# Nanobody mutants against Bacteroidota DNA topoisomerase IV

The target is DNA topoisomerase IV from Bacteroidota.

Target sequence: MRFFYLLLLLTLLSCYSTTRNCKDFKTGEFYSEVIIGDVLYKSTFSRSKNLQVEIYNKKTDSSQLRWINDCEVVFKTINPKNMAEQKDIHLKILTTTDSSYTYEYSYVGEIKKQKGIAYRVK

Starting nanobody, numbered sequentially rather than by an antibody scheme: EVQLVESGGGLVQPGGSLTLSCAASGSVDNIIATAWYRQAPGKKRELVAGIDHDGITTYMDSVKGRFTISRDNAKNSVYLQMNSLRAEDTAVYYCAALVYYGAGLPVMYWGQGTLVTVSS

In silico complex, binder last:
Amino acid sequence: MRFFYLLLLLTLLSCYSTTRNCKDFKTGEFYSEVIIGDVLYKSTFSRSKNLQVEIYNKKTDSSQLRWINDCEVVFKTINPKNMAEQKDIHLKILTTTDSSYTYEYSYVGEIKKQKGIAYRVK
Amino acid sequence: EVQLVESGGGLVQPGGSLTLSCAASGSVDNIIATAWYRQAPGKKRELVAGIDHDGITTYMDSVKGRFTISRDNAKNSVYLQMNSLRAEDTAVYYCAALVYYGAGLPVMYWGQGTLVTVSS
Repeated sequence: MRFFYLLLLLTLLSCYSTTRNCKDFKTGEFYSEVIIGDVLYKSTFSRSKNLQVEIYNKKTDSSQLRWINDCEVVFKTINPKNMAEQKDIHLKILTTTDSSYTYEYSYVGEIKKQKGIAYRVK
Repeated sequence: EVQLVESGGGLVQPGGSLTLSCAASGSVDNIIATAWYRQAPGKKRELVAGIDHDGITTYMDSVKGRFTISRDNAKNSVYLQMNSLRAEDTAVYYCAALVYYGAGLPVMYWGQGTLVTVSS
């Protein structure tokens, strides 16, 4: 009985100690998807240490990256096309797997947050 | 950000018609698709119709031939013309916009909804 309770407690600690491996997602090639009905909207992006280049809807956009720590990064759009793109974005990686991460982001200085998931291409 | 305001809901008899409007403001140049969803009490929210930046439309099967989605770019508005309404169309109708800006990730914004009641 005591060994069973200790084993159960260890499994709970494992759930709380799930390691985010944010470093694996600082560079590479990724995609995100949104589905509306039967229509798939996909964006793909490549990330290096200080630059992200992204393609969606036949458009290419670039952002300068500044990593605050292993799991948090600020995006600054290069050549912004409008007022919304002039705002910096703070992104925080929340969870990771071998091939994906969940995240939240907001405009820097604002408290409203949005959530999503990205997948590694390879 | 994008703000969406729905209007045009109300009470209508079976066989009647309503036009829903969705007015968008804010970062409207970053909208890549707009859609109408609906949710009846106790049911999951479901897609009704969508229109993308290129004007391509999609409809759920039960509304094809009765509902038409359209867009007026000058007013930053999307419309849902609903004809031949049935009791089963009773729901809260939500406007949603798929927006792409910053961080390379598309984001879905939602309006507050407008109630459509089809009843005798």

Every structure and binding outcome described here is computed rather than measured.

## CDR3 and the target's strands

The first mutant carries A35L and G104Q, and its predicted affinity is lower than that of the starting design, which remains the incumbent. Binder A35 in CDR1 only grazes target I36, while the backbone of binder G104 in CDR3 hydrogen-bonds to target S43 and E54. Glutamine may crowd that close approach, but the mutant has no reliable pose in which to check this.

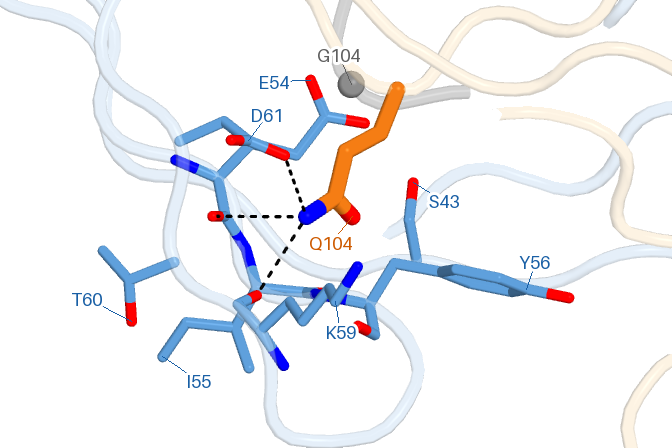
G104Q near target S43, E54 and Y56, with the old side chain gray, the new one orange and target residues blue. Here and below, any dashes link polar atoms that lie close in one sampled model; the discussion ignores those that don't recur across predictions.

A35F with A103H comes out behind in the prediction. In the incumbent, binder A103 rests against target F75 and hydrogen-bonds through its backbone to target Q52. Both mutations replace a methyl group with a much larger side chain, but the mutant cannot be placed with confidence, so either could be responsible.

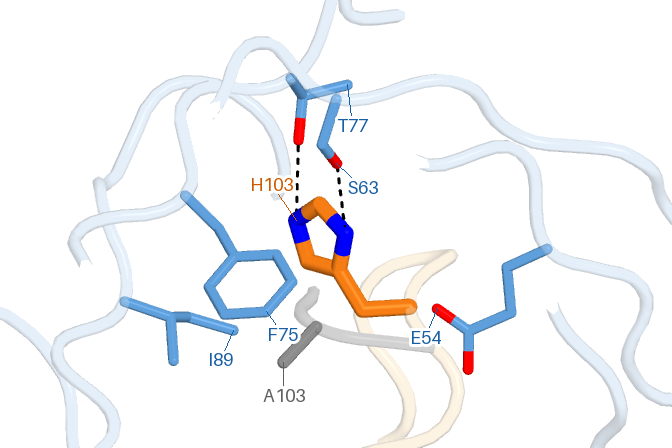
A103H beside target E54, F75, T77 and I89.

Y100M with A103S leaves predicted affinity about the same. Binder M100 keeps the tyrosine's packing against target S43 and Y56 but loses its contact with target E54, including a hydrogen bond. Binder S103 retains the alanine's contacts and adds a backbone bond to that same glutamate, which may compensate.

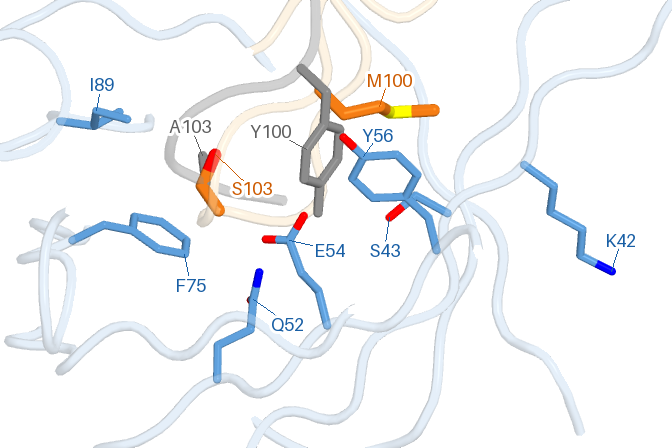
A103S and Y100M with target S43, Q52, E54, Y56 and F75.

Pairing Y100M with A103F gives a mutant roughly level with the incumbent in the prediction. Binder F103 reaches target I89 as well as F75, and binder M100 lies along target Y41, K42, S43 and Y56. The salt bridge from binder E1 to target K112 is lost. Position 103 can evidently hold a large ring, though the pair brings no net benefit.

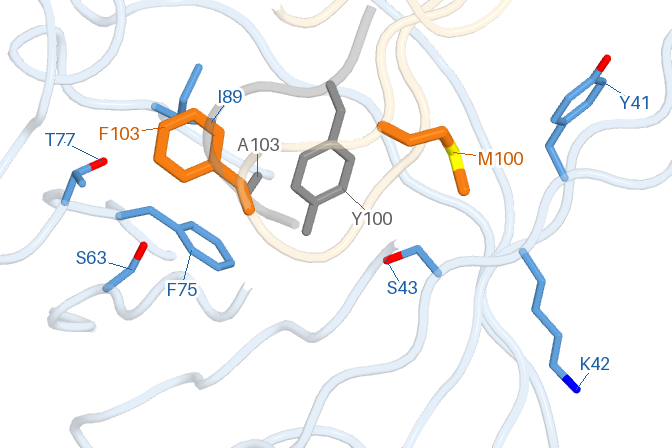
A103F and Y100M among target Y41, K42, S43, F75 and I89.

With Y100N and Y101W, predicted affinity is essentially unchanged. Binder N100 keeps a hydrogen bond to target E54 but gives up the ring's packing. Binder Y101 sits against target Y107, whereas the larger tryptophan only brushes target I89, Y105 and Y107. The binder's E1 salt bridge also goes, and the contacts do not explain why these losses cost so little.

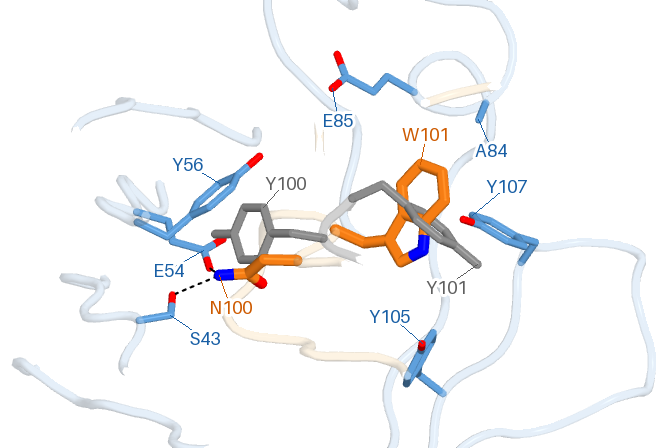
Y101W and Y100N near target E54, Y56, Y105 and Y107.

The mutant combining D52M and A103V has lower predicted affinity. In the incumbent, binder D52 in CDR2 lies against target Y41, and binder A103 against target F75. No dependable pose shows what replaces these contacts. Since phenylalanine is tolerated at 103, the size of valine alone is an unlikely explanation.

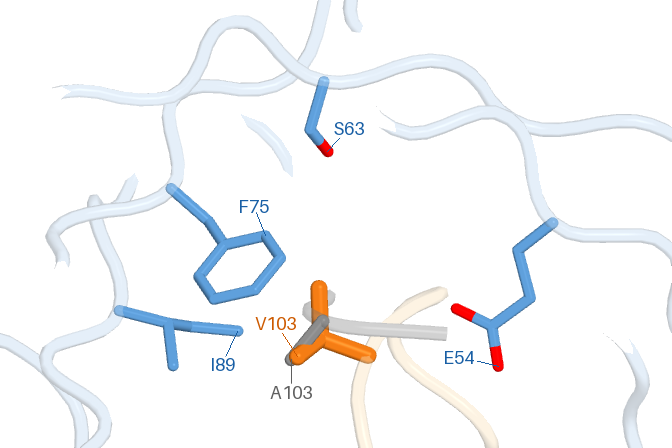
A103V next to target E54, S63, F75 and I89.

G104L with V107I falls behind in the prediction. Binder V107 normally meets target Y105 and Q114, and isoleucine is a modest change there. Leucine at 104 is more drastic, adding bulk where the binder's backbone bonds to target S43 and E54. That makes it the likelier cause, although the mutant's pose is too uncertain to confirm it.

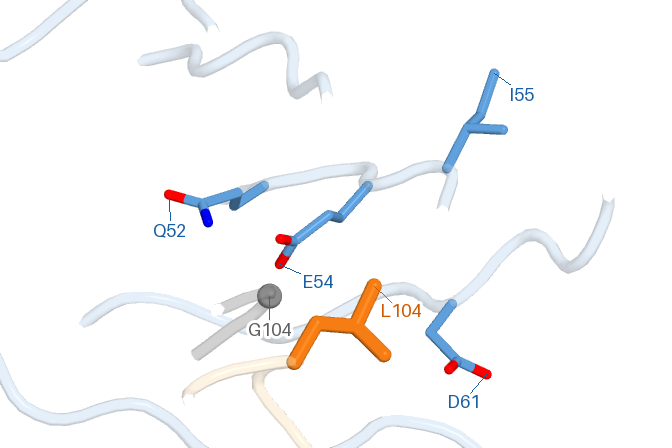
G104L beside target Q52, E54, I55 and D61.

Y100I with Y101I comes out far ahead in the prediction and becomes the incumbent. Binder I101 packs against target I89, Y105 and Y107, where tyrosine packed only against Y107, so a branched aliphatic side chain appears to suit this hydrophobic patch. Binder I100 leaves target S43, E54 and Y56 for Y41.

The whole pose also shifts. In the binder's framework, Y37 now touches target G37 and hydrogen-bonds to its backbone, and E1 trades its salt bridge with target K112 for one with K87. Binder A33 and L47 lose their packing with target Y41 and I36, respectively. The gain cannot be assigned to either mutation alone.

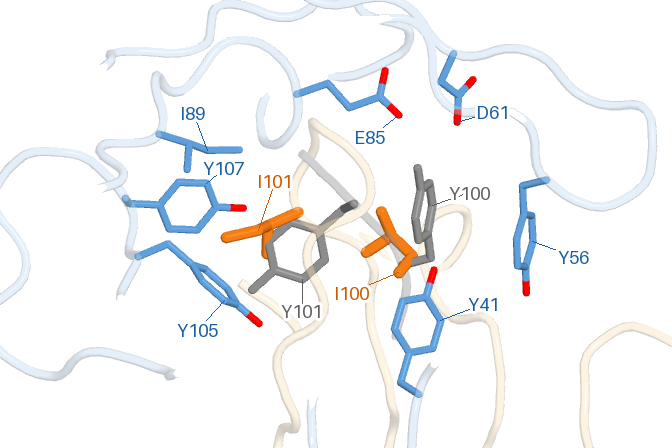
Y101I and Y100I with target Y41, I89, Y105 and Y107.

## CDR1 and the middle of CDR3

For I32V with G102F, predicted affinity is far lower than the incumbent's. Binder residue 32 in CDR1 moves from target Y41 to Y56. Binder G102 only skims target T77 and I89, whereas phenylalanine presses against T77 and E85. The pose shifts, restoring some earlier packing but breaking the hydrogen bonds from binder N30 to target N82 and from binder Y37 to target G37. The new ring may fit only at the expense of the overall seating.

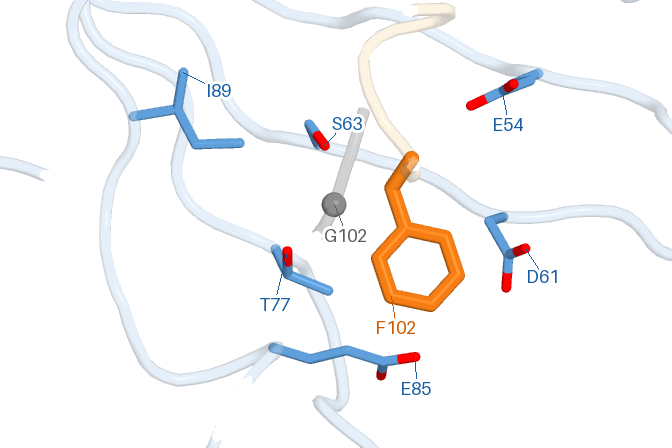
G102F near target S63, T77, E85 and I89.

A103V with G104H lands far behind in the prediction. In the incumbent, binder A103 leans on target F75, and binder G104 lies lightly against target Y41, S43 and E54. No trustworthy pose emerges for the mutant. The glycine's sparse contacts may understate its value, which could lie in its small size or backbone flexibility.

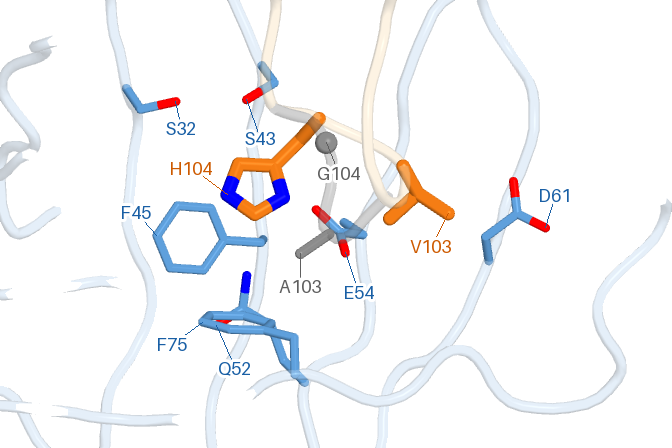
A103V and G104H among target S43, Q52, E54 and F75.

Predicted affinity is far lower with I100L and G104R. Leucine changes the branching of the binder side chain that meets target Y41, while arginine puts a long, charged group in place of glycine. Target E54 might look like a salt-bridge partner, but the complex is not modelled reliably and offers no support for that pairing.

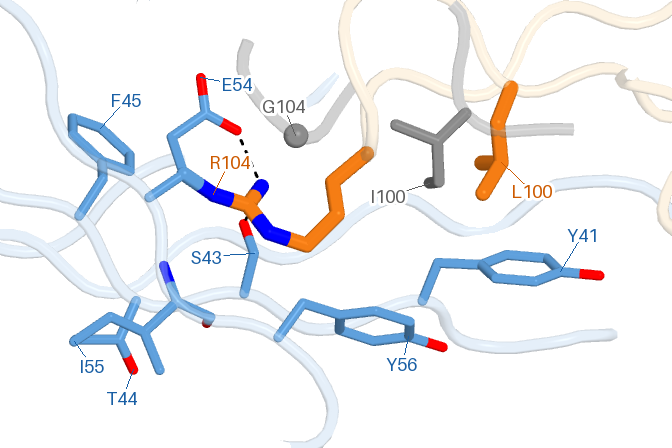
G104R and I100L beside target Y41, S43, E54 and Y56.

## CDR2 and the flanks of CDR3

H53T with V107L has higher predicted affinity, and both mutations join the incumbent. In CDR2, binder residue 53 exchanges a faint contact with target K59 for one with N57, and its neighbour D54 gains a salt bridge to target K58. Binder L107 keeps the valine's light contacts with target I36 and Y105 and extends to target Y107 and Q114. The longer hydrophobic reach, the adjusted CDR2 or both may account for the gain.

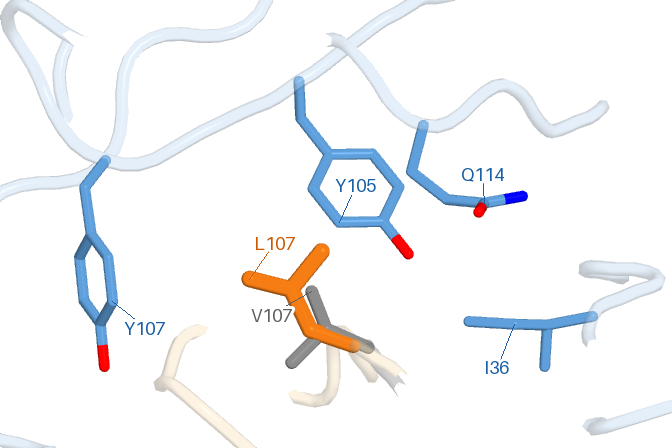
V107L facing target I36, Y105, Y107 and Q114.

T53I with L98I comes out behind in the prediction. Binder I53 grazes target N57 just as threonine does, and binder I98 adds target Y41 to the leucine's contact with I36. Other CDR3 residues gain packing too, but binder I100 loses target Y41 and binder D54 loses its salt bridge. These losses may outweigh the extra hydrophobic contact.

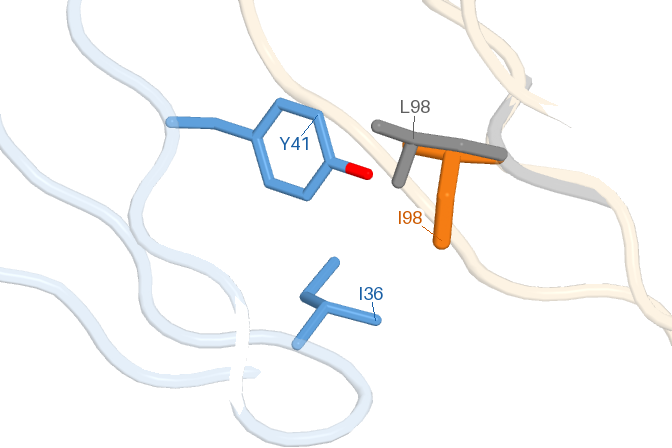
L98I with target I36 and Y41.

## CDR contacts around target Y41 and Y56

The mutant with I32R and G102A has much lower predicted affinity. Binder I32 packs against the ring of target Y41, whereas arginine makes only a glancing contact with target Y56. Binder A102 remains loosely engaged, adding target S63 to T77 and I89, and the binder's D54 salt bridge disappears. Lost hydrophobic packing at 32 is a plausible cause, as is reduced flexibility at 102.

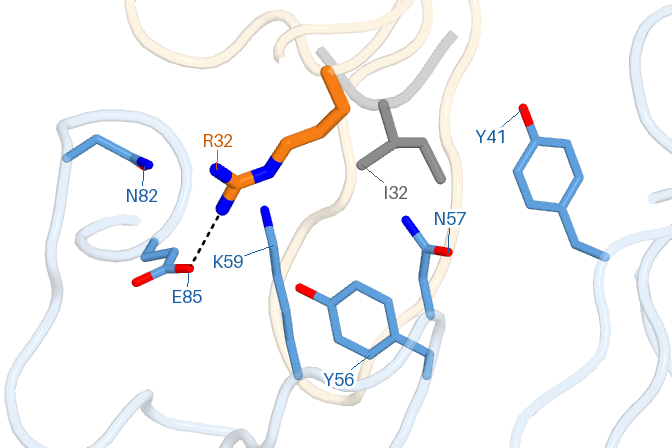
I32R near target Y41, Y56, N57 and N82.

T53V with D54E makes no appreciable difference to predicted affinity, and the incumbent stays. Binder V53 brushes target N57 as threonine does, and binder E54 preserves the salt bridge to target K58. One mutation conserves shape and the other charge, which fits the unchanged contacts.

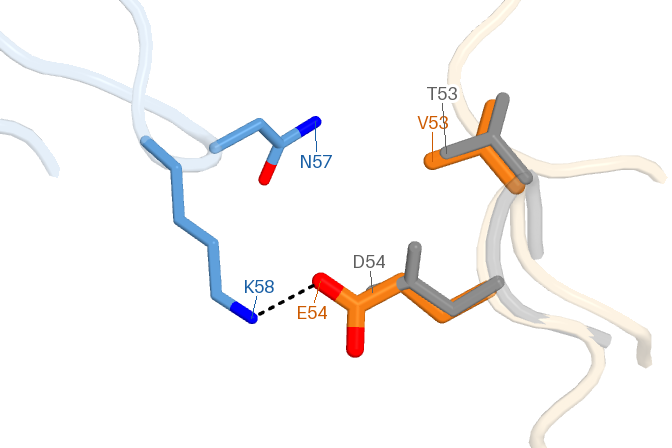
D54E and T53V beside target N57 and K58.

A33T with I100Y comes out ahead in the prediction and takes over as the incumbent. Binder A33 has no steady contact, while threonine reaches target V39. Binder I100 touches target Y41 and Y56 in the outgoing incumbent. The returning tyrosine packs against target Y56 and D61 and hydrogen-bonds to E54 and D61, bonds that an isoleucine side chain cannot make.

Elsewhere, binder S27 gains contacts with target N82 and A84, and binder E1 no longer sits close to the like charge of target E110. The binder's D54 salt bridge is lost, as is the packing of binder I101 against target Y105. The contributions of the two mutations cannot be separated.

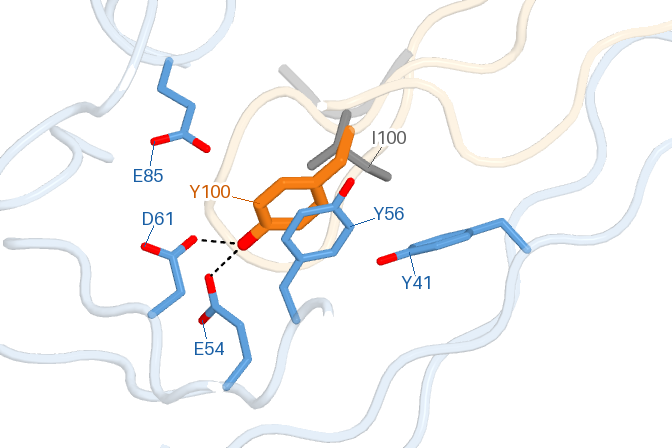
I100Y among target Y41, E54, Y56 and D61.

## The whole interface

This last incumbent is the best design overall, with far higher predicted affinity than the start and a confidently modelled interface. It differs from the start by A33T, H53T, Y101I and V107L.

Final nanobody: EVQLVESGGGLVQPGGSLTLSCAASGSVDNIITTAWYRQAPGKKRELVAGIDTDGITTYMDSVKGRFTISRDNAKNSVYLQMNSLRAEDTAVYYCAALVYIGAGLPLMYWGQGTLVTVSS

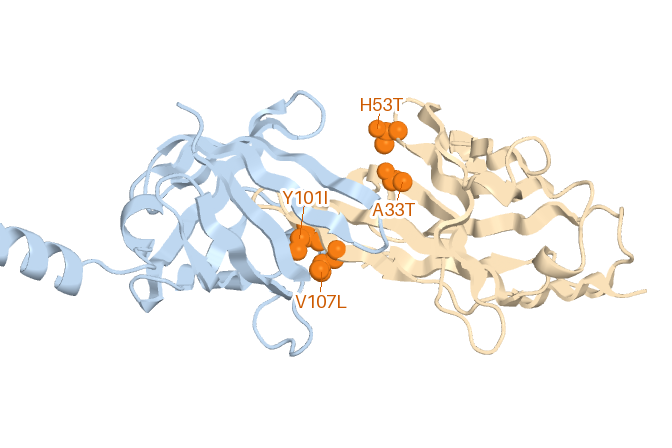
The final complex, with the target pale blue, the binder pale orange and the side chains that differ from the start as orange spheres.

The predictions favor a CDR3 that lays aliphatic side chains across the target's hydrophobic, tyrosine-rich strands. Binder I101 meets target I89 and Y107, while binder L98, L105, P106, L107 and M108 cover a surface that includes target V34, I36, Y41, Y103 and Y105. Beside it, target Q52 and E54 take hydrogen bonds from the binder's backbone at 103 and 104. Binder position 100 accepts several chemistries, and tyrosine there supplies both packing and bonds to target E54 and D61.

Outside CDR3, the favored binder places I32 on target Y41 and T33 on target V39. Its polar S27 and N30 bond to the target's stretch from N82 to E85, with support from framework residues E1 and Y37. The salt bridge from CDR2 appears dispensable.

Above all, the predictions favor keeping glycine at binder position 104, since every mutant that replaces it falls behind and lacks a reliable pose. They also argue against bulky residues at binder position 35 and against changing binder I32 and G102 together. Because the mutations all come in pairs, these preferences are inferences, but they suggest avoiding extra packing that comes at the cost of the loops' existing fit.